# Editing a minibinder against a CopG-family ribbon-helix-helix protein

The target is a CopG-family ribbon-helix-helix protein from Eubacteriales, possibly one domain of it: MGRRGRKKQFWLTEQQADDLAEKAKRACMTETDLIRLLLRGYVPPERPGPEFFKDMNRISEFAERLQTLSAVTSGVEAQELLSSEAEAWRGFRLEMERKYLMPERRKSEWQ

The starting design is a 76-residue minibinder: DDEIDEQIVALLQESYDFQRELADDPDAVLGSGGLSPEPRESNASVIRSFLAATEPYPTEEAIRRRLRRARRAARR

Modelled complex:
Amino acid sequence: MGRRGRKKQFWLTEQQADDLAEKAKRACMTETDLIRLLLRGYVPPERPGPEFFKDMNRISEFAERLQTLSAVTSGVEAQELLSSEAEAWRGFRLEMERKYLMPERRKSEWQ
Amino acid sequence: DDEIDEQIVALLQESYDFQRELADDPDAVLGSGGLSPEPRESNASVIRSFLAATEPYPTEEAIRRRLRRARRAARR
Repeated sequence: MGRRGRKKQFWLTEQQADDLAEKAKRACMTETDLIRLLLRGYVPPERPGPEFFKDMNRISEFAERLQTLSAVTSGVEAQELLSSEAEAWRGFRLEMERKYLMPERRKSEWQ
Repeated sequence: DDEIDEQIVALLQESYDFQRELADDPDAVLGSGGLSPEPRESNASVIRSFLAATEPYPTEEAIRRRLRRARRAARR
């Protein structure tokens, strides 16, 4: 007894339908098999929601508060302690932005 | 000055408390994760990389000790 998948139906433009058929023919597979292959190979980036931007802003506020306090704190080593923490937060925000706000740069890898 | 030092301690404590929130439940704090069945990078992976580059969650006492050492060095 085999398992049955779910049937999905979509409307495509004539050009899109021709493109799908042509690519499936070149790959020697059915259009359904090509769609299944594409779904395994392509992972669309999830668009960040409002909570992501709220957390990024909170991170920036930590970095700014640490830097402001460093500017009014006496002593190079205390200033370096605070600036080091501010730089760590800025690095983290840049890493999160790289991973979640620049998905377009990976489209060519998929094609 | 004692007022400035208390502000430094409070801010560093708040910063480390937020790091603990991220480590305990990164998806709840940062919002929805990716839809990928095979994620190359997830919220948890990014957070673990960030936390591996910083010290473990220091206690308030440890923060005050670091600040006292920095103040003594500045007075020399």

The site lies mainly along the target's helices from Glu51 to Tyr100, with loops at Glu46 to Gly49 and Thr73 to Gly75. It mixes aromatic and aliphatic side chains with charged ones. All structures and binding effects described here are computed, so however plausible they seem, they remain predictions.

## Round 1: G31I and A70Y

What happens when a loop glycine and a helix 4 alanine both grow larger? The predicted effect is negative. Neither the start nor the variant has a reliable binding pose, so contacts cannot explain the result. The start remains the running best.

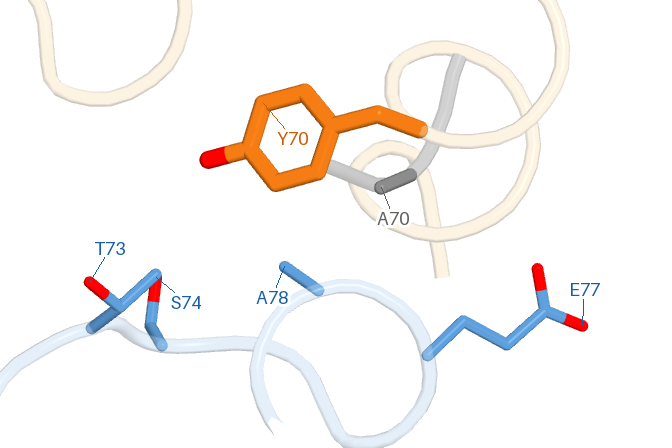
A70Y near target Thr73, Ser74, Glu77 and Ala78, with the old side chain gray, the new one orange and target residues blue, as in all close-ups. Dashes in these pictures mark polar contacts in a single prediction; the text follows the consensus of the predictions, so the two can differ.

## Round 2: L30F

How does an aromatic ring fare in place of leucine in helix 2? It is predicted to be beneficial. A credible pose emerges, with binder Phe30 resting against the target's Phe52, Asp55, Met56, Phe92 and Met96. The broad ring probably gives the binder a foothold on this mostly nonpolar patch. L30F is carried forward.

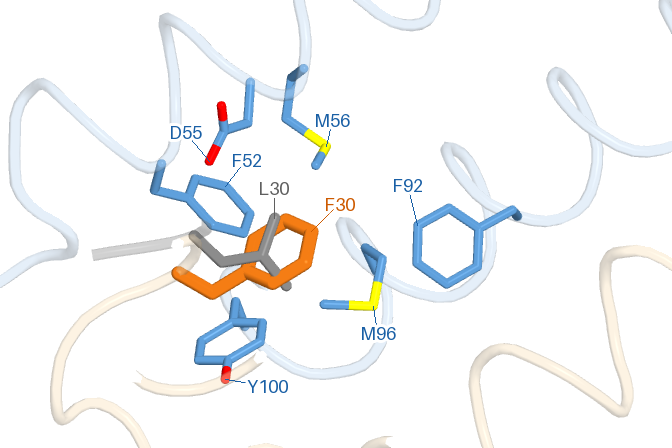
L30F with target Phe52, Asp55, Met56, Phe92, Met96 and Tyr100.

## Round 3: L11V and P37F

Does it matter if a helix 1 leucine shrinks while a helix 3 proline becomes phenylalanine? The pair is predicted to be neutral. Binder Leu11 lies against target Phe62, Arg65, Leu66 and Leu69, whereas valine reaches only Arg65 and Leu66. Position 37 goes from no lasting contact to grazing target Pro45. New packing by the binder's Ile4, Leu12 and Ser15 may offset the losses. Neither edit is kept.

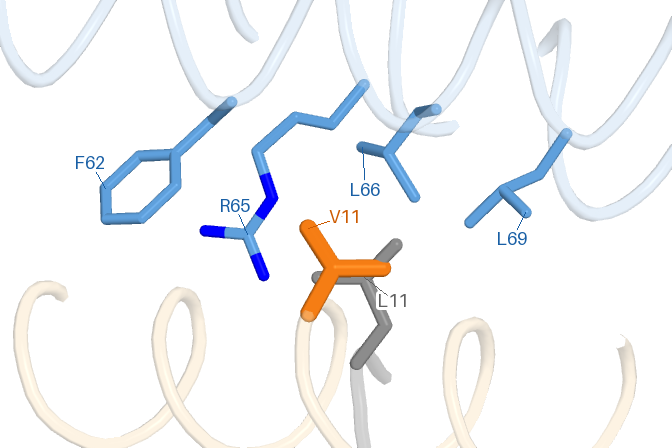
L11V with target Phe62, Arg65, Leu66 and Leu69.

## Round 4: L12Q and F18M

Can helix 1 trade a leucine for glutamine and a phenylalanine for methionine? This is predicted to be severely damaging, and the pose becomes uncertain. In the running best, Leu12 meets target Leu81, Leu82 and Glu85, while Phe18 meets target Arg58, Ile59 and Trp89. A polar amide and a flexible chain may be poor substitutes for that packing, though their effects cannot be separated. Both are dropped.

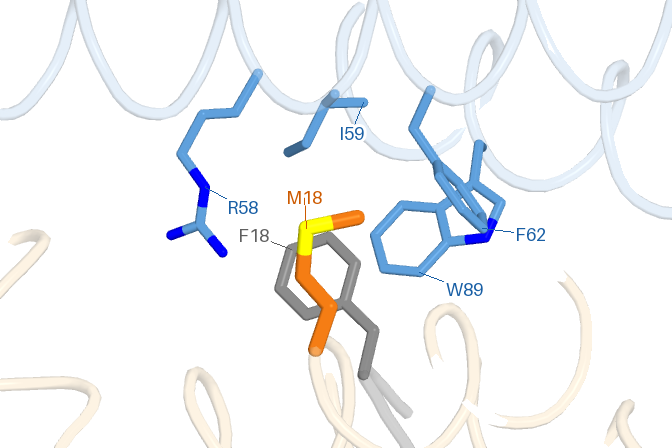
F18M with target Arg58, Ile59, Phe62 and Trp89.

## Round 5: L11Y and R71L

What about tyrosine in helix 1 together with leucine in helix 4? The variant is expected to be a much weaker binder, with no dependable pose. Tyrosine may crowd the space that Leu11 fills among target Phe62, Arg65, Leu66 and Leu69. Leucine also cannot make the hydrogen bonds that binder Arg71 forms with target Thr73 and Ser74. Either could be responsible, and neither is retained.

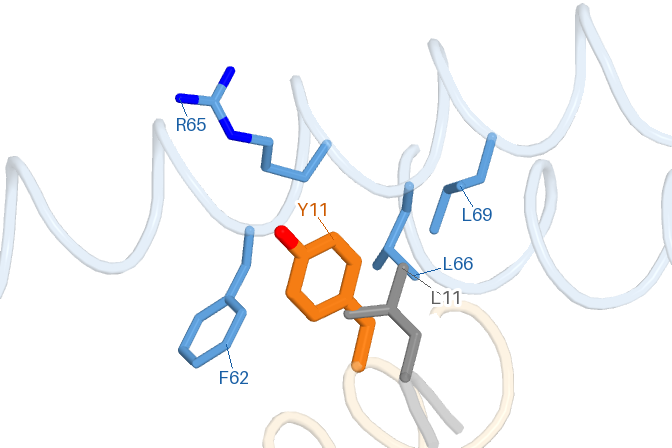
L11Y with target Phe62, Arg65, Leu66 and Leu69.

## Round 6: E14K and L51M

How does the design respond to a charge reversal in helix 1 and a methionine in helix 3? The predicted effect is strongly negative, and no trustworthy pose remains. Binder Glu14 leans on target Phe62 and forms a salt bridge with Arg65, which lysine would be expected to repel. Binder Leu51 has no persistent target contact, making the reversal the likelier cause, although it is not tested alone. The running best stands.

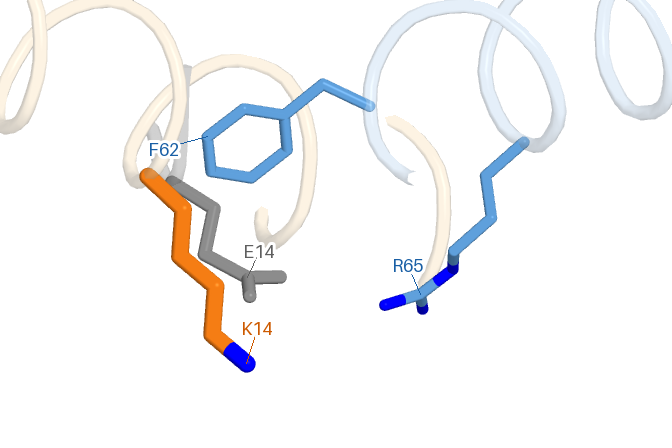
E14K with target Phe62 and Arg65.

## Round 7: L67Q

Can a helix 4 leucine turn polar? The edit is predicted to be deleterious and leaves the pose unresolved. Binder Leu67 only brushes target Ala78, which hardly explains the loss. It may instead support the binder's own fold, so leucine stays.

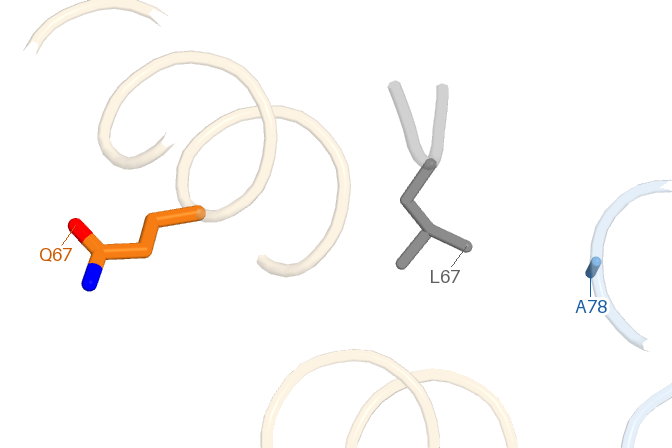
L67Q near target Ala78, with the variant laid onto the earlier design's pose.

## Round 8: S15T and V29M

What follows from adding a methyl group in helix 1 and a longer side chain in helix 2? Together they are predicted to be advantageous. Binder Val29 touches only target Asp55, but methionine also reaches Phe52 and Met96, and its backbone hydrogen-bonds to that of Phe52. Binder Thr15 gives up serine's hydrogen bonds to target Glu85 and Trp89 and packs against Phe62 and Trp89. Wider nonpolar contact plausibly outweighs the lost bonds. Both edits join the running best.

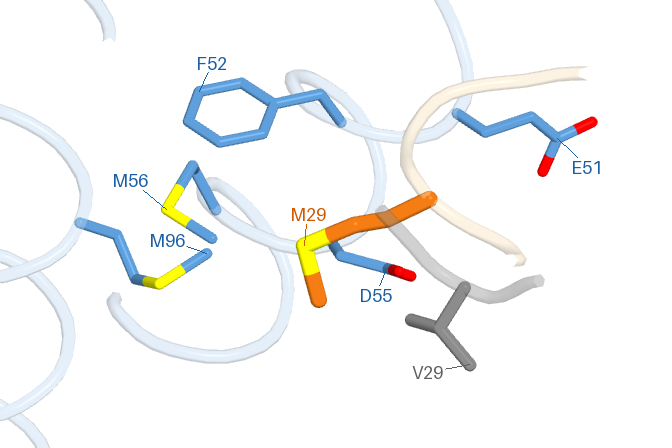
V29M with target Glu51, Phe52, Asp55, Met56 and Met96.

## Round 9: L12D

How does aspartate do in place of this helix 1 leucine? A weaker binder is expected. Leu12 packs against target Glu85, and aspartate puts a negative charge close to that glutamate. Repulsion and lost nonpolar surface are the likely costs. The edit is discarded.

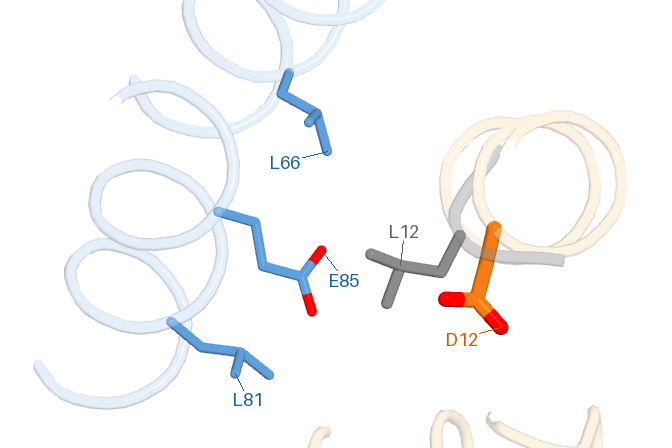
L12D with target Leu66, Leu81 and Glu85.

## Round 10: F30L and N43A

What if position 30 returns to leucine while a helix 3 asparagine becomes alanine? The predicted effect is positive. Binder Leu30 loses the ring's contacts with target Phe52 and Met96, but stays against Tyr100 and hydrogen-bonds to it through its backbone. Binder Ala43 exchanges asparagine's hydrogen bond to Tyr100 for packing on Met96 and Tyr100.

The binder's Leu35, Pro39 and Ser42 gain contacts too, suggesting that smaller side chains let this region settle closer. With Met29 now reaching Phe52 and Met96, the ring may no longer be needed. Both edits are kept, with the credit shared.

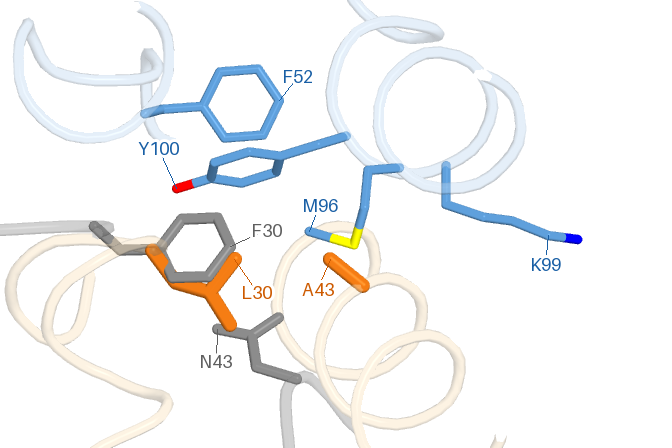
F30L and N43A with target Phe52, Met96, Lys99 and Tyr100.

## Round 11: P58S

Does replacing a loop proline with serine change anything? It is predicted to be tolerated, with no clear gain. Neither residue stays in touch with the target, and the contacts gained and lost elsewhere appear to balance. Proline remains.

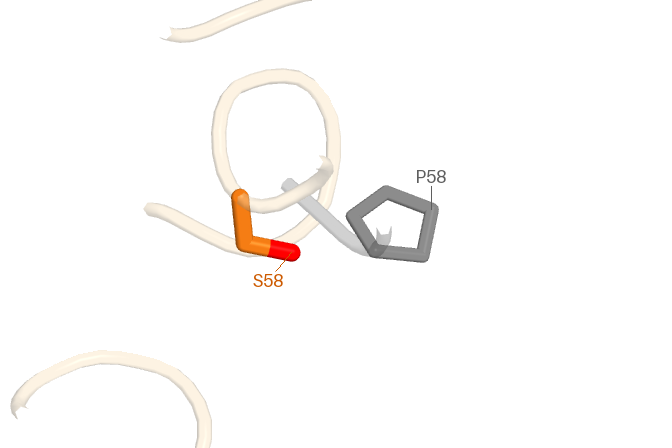
P58S, with the old binder laid onto the new pose and no target residue close enough to draw.

## Round 12: T15A

What does trimming this helix 1 threonine to alanine do? It is predicted to be damaging. Both residues touch target Phe62 and Trp89, so the partners alone do not explain the result. Threonine may simply fill the space beside these rings more completely, and it is retained.

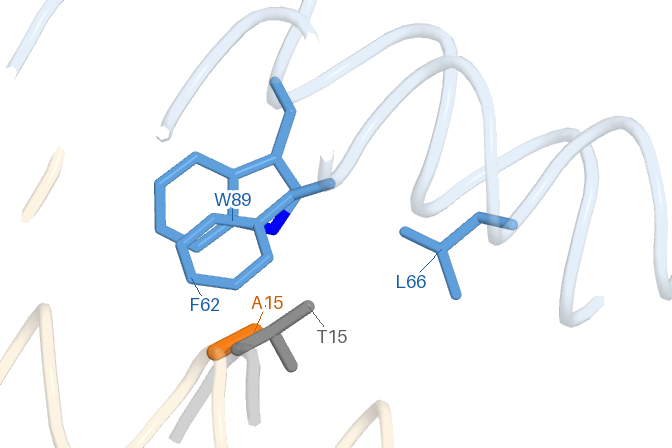
T15A with target Phe62, Leu66 and Trp89.

## Round 13: Q7F and S42G

How do phenylalanine in helix 1 and glycine in helix 3 fare together? The predicted effect is neutral. Binder Phe7 lies against target Leu69 just as glutamine does, gaining no new partner. Binder Gly42 keeps only a trace of serine's contact with target Lys99. Both changes may be minor, or they may cancel. Neither is adopted.

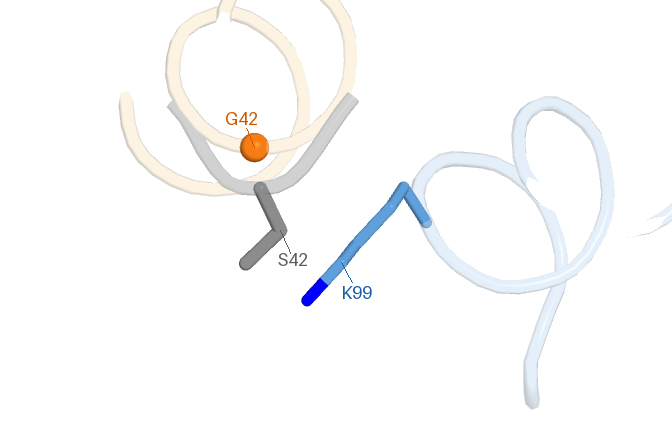
S42G with target Lys99.

## Round 14: S32T and R40F

What comes of threonine in a loop and phenylalanine for a helix 3 arginine? The pair is predicted to be deleterious. Binder Arg40 forms a salt bridge with target Glu46, while phenylalanine merely skims Glu46 and Tyr100. Position 32 loses its faint contact with Glu46 as well. The missing charge pair is the more plausible cause, and the running best is unchanged.

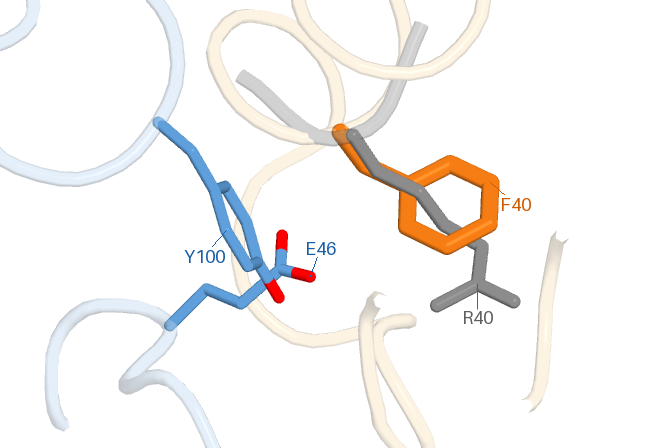
R40F with target Glu46 and Tyr100.

## Round 15: Q7F and A43E

What if Q7F is paired instead with glutamate in helix 3? A far weaker binder is expected. Binder Phe7 still meets target Leu69, but Glu43 loses alanine's packing on target Met96 and Tyr100. The binder shifts, and its Leu30 backbone no longer bonds to Tyr100. Since Q7F appears in a neutral pair in round 13, suspicion falls on a large, charged residue in a snug nonpolar spot. Both edits are set aside.

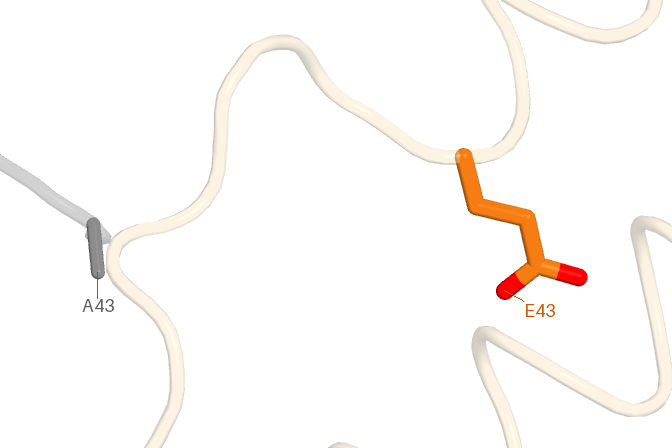
A43E, with the old binder laid onto the new pose and no target residue near enough to draw.

## Round 16: G34V and L51A

What happens when a loop glycine becomes valine and a helix 3 leucine becomes alanine? The combination is predicted to be beneficial. Binder Gly34 scarcely reaches target Glu46, whereas valine nestles against Glu46, Arg47, Pro48 and Tyr100. Nearby, the backbones of binder Ser32 and Ser36 gain hydrogen bonds to target Gly49 and Glu46, although binder Glu21 loses its salt bridge to target Arg58.

Valine may anchor one loop against the other. Position 51 stays clear of the target, but an indirect contribution cannot be excluded. Both edits go forward.

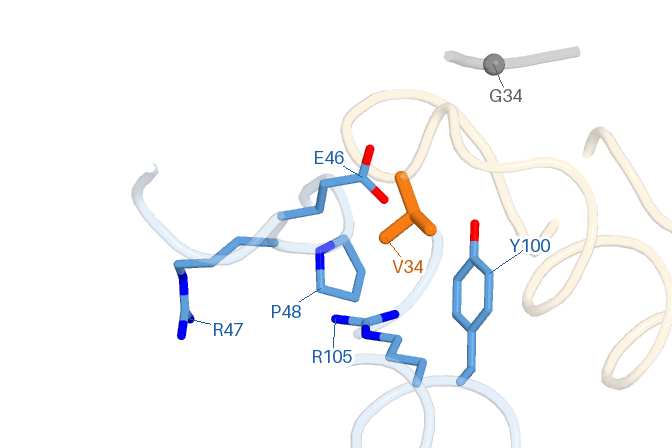
G34V with target Glu46, Arg47, Pro48, Tyr100 and Arg105, with the old binder laid onto the new pose.

## Round 17: L35K and V46F

How do a lysine in that loop and a phenylalanine in helix 3 perform? Their predicted effect is negative. Binder Lys35 makes fuller contact with target Glu46 than leucine does, yet forms no salt bridge. Binder Phe46 has the same target partners as valine: Phe92, Glu95, Met96 and Lys99. Its bulk may disturb the fit, since binder Met29 leaves target Phe52 and binder Ser32 loses its bond to Gly49. Neither edit is kept.

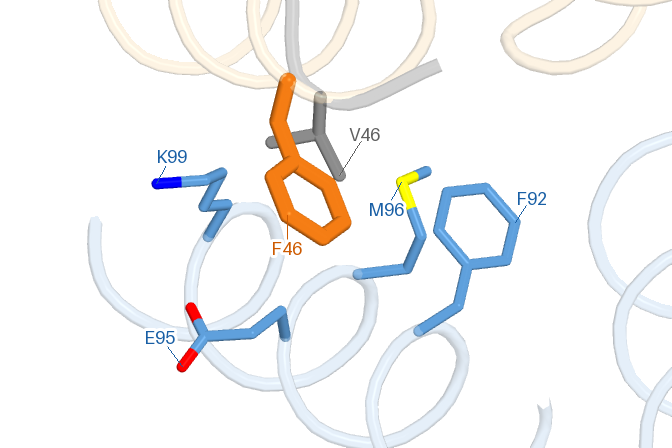
V46F with target Phe92, Glu95, Met96 and Lys99.

## Round 18: F50D and A74N

What do aspartate in helix 3 and asparagine in helix 4 bring? They are predicted to be highly deleterious, and the pose shifts. Binder Phe50 rests on target Ala88, Trp89 and Phe92, and aspartate keeps none of these contacts. Binder Asn74 extends alanine's contact with target Gly75 to Val76 and Glu77, hydrogen-bonding to both backbones. Those bonds apparently cannot make up for the lost aromatic packing. Both edits are dropped.

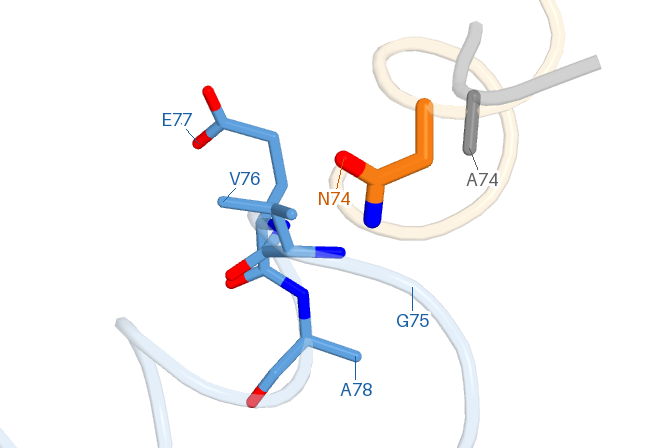
A74N with target Gly75, Val76, Glu77 and Ala78, with the old binder laid onto the new pose.

## Round 19: L12W

How does tryptophan compare with leucine at this helix 1 position? It is predicted to be neutral. The ring adds target Leu81 and Leu82 to leucine's contact with Glu85, but the backbone bonds from binder Met29 and Ser32 to target Phe52 and Gly49 disappear. Gains and losses may cancel, and leucine stays.

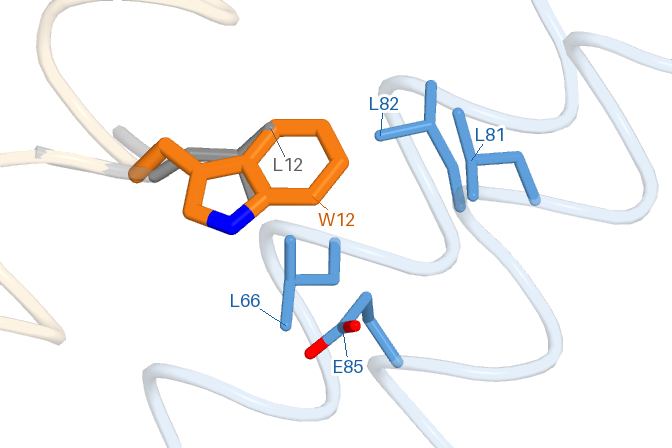
L12W with target Leu66, Leu81, Leu82 and Glu85.

## The final design

The best design overall comes from round 16 and carries S15T, V29M, G34V, N43A and L51A, with position 30 back at leucine. It has a confidently modelled interface and is expected to be a much stronger binder than the start.

Its sequence is: DDEIDEQIVALLQETYDFQRELADDPDAMLGSGVLSPEPRESAASVIRSFAAATEPYPTEEAIRRRLRRARRAARR

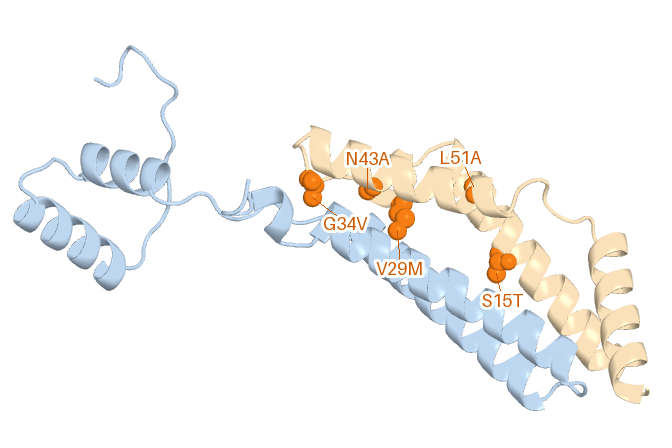
The whole final complex, with the target pale blue, the binder pale orange and side chains that differ from the start as orange spheres.

## What this target wants from a binder

The predictions favor broad nonpolar packing with side chains sized to fit. In helix 1, binder Leu11, Thr15 and Phe18 gather around target Phe62, with the latter two also meeting Trp89. Position 12 accepts leucine or tryptophan. Binder Met29 reaches target Phe52 and Met96, while Val46, Ile47 and Phe50 cover target Phe92. Around target Tyr100, the favored combination is Leu30, a compact Val34 and a small Ala43.

Polar contacts complete the modelled interface. Binder Glu14 pairs with target Arg65, Arg40 hydrogen-bonds to Tyr100, and Arg71 bonds to Thr73 and Ser74. Backbone bonds tie the binder's Ser32 and Ser36 to target Gly49 and Glu46.

The single edits argue against aspartate at binder position 12, alanine at 15 and glutamine at 67. Less certainly, the paired edits argue against acidic residues at 43 and 50, lysine at 14, aromatic bulk at 11 and 46, and giving up Phe18, Arg40 or Arg71. An added contact is most promising when the rest of the interface can stay in place.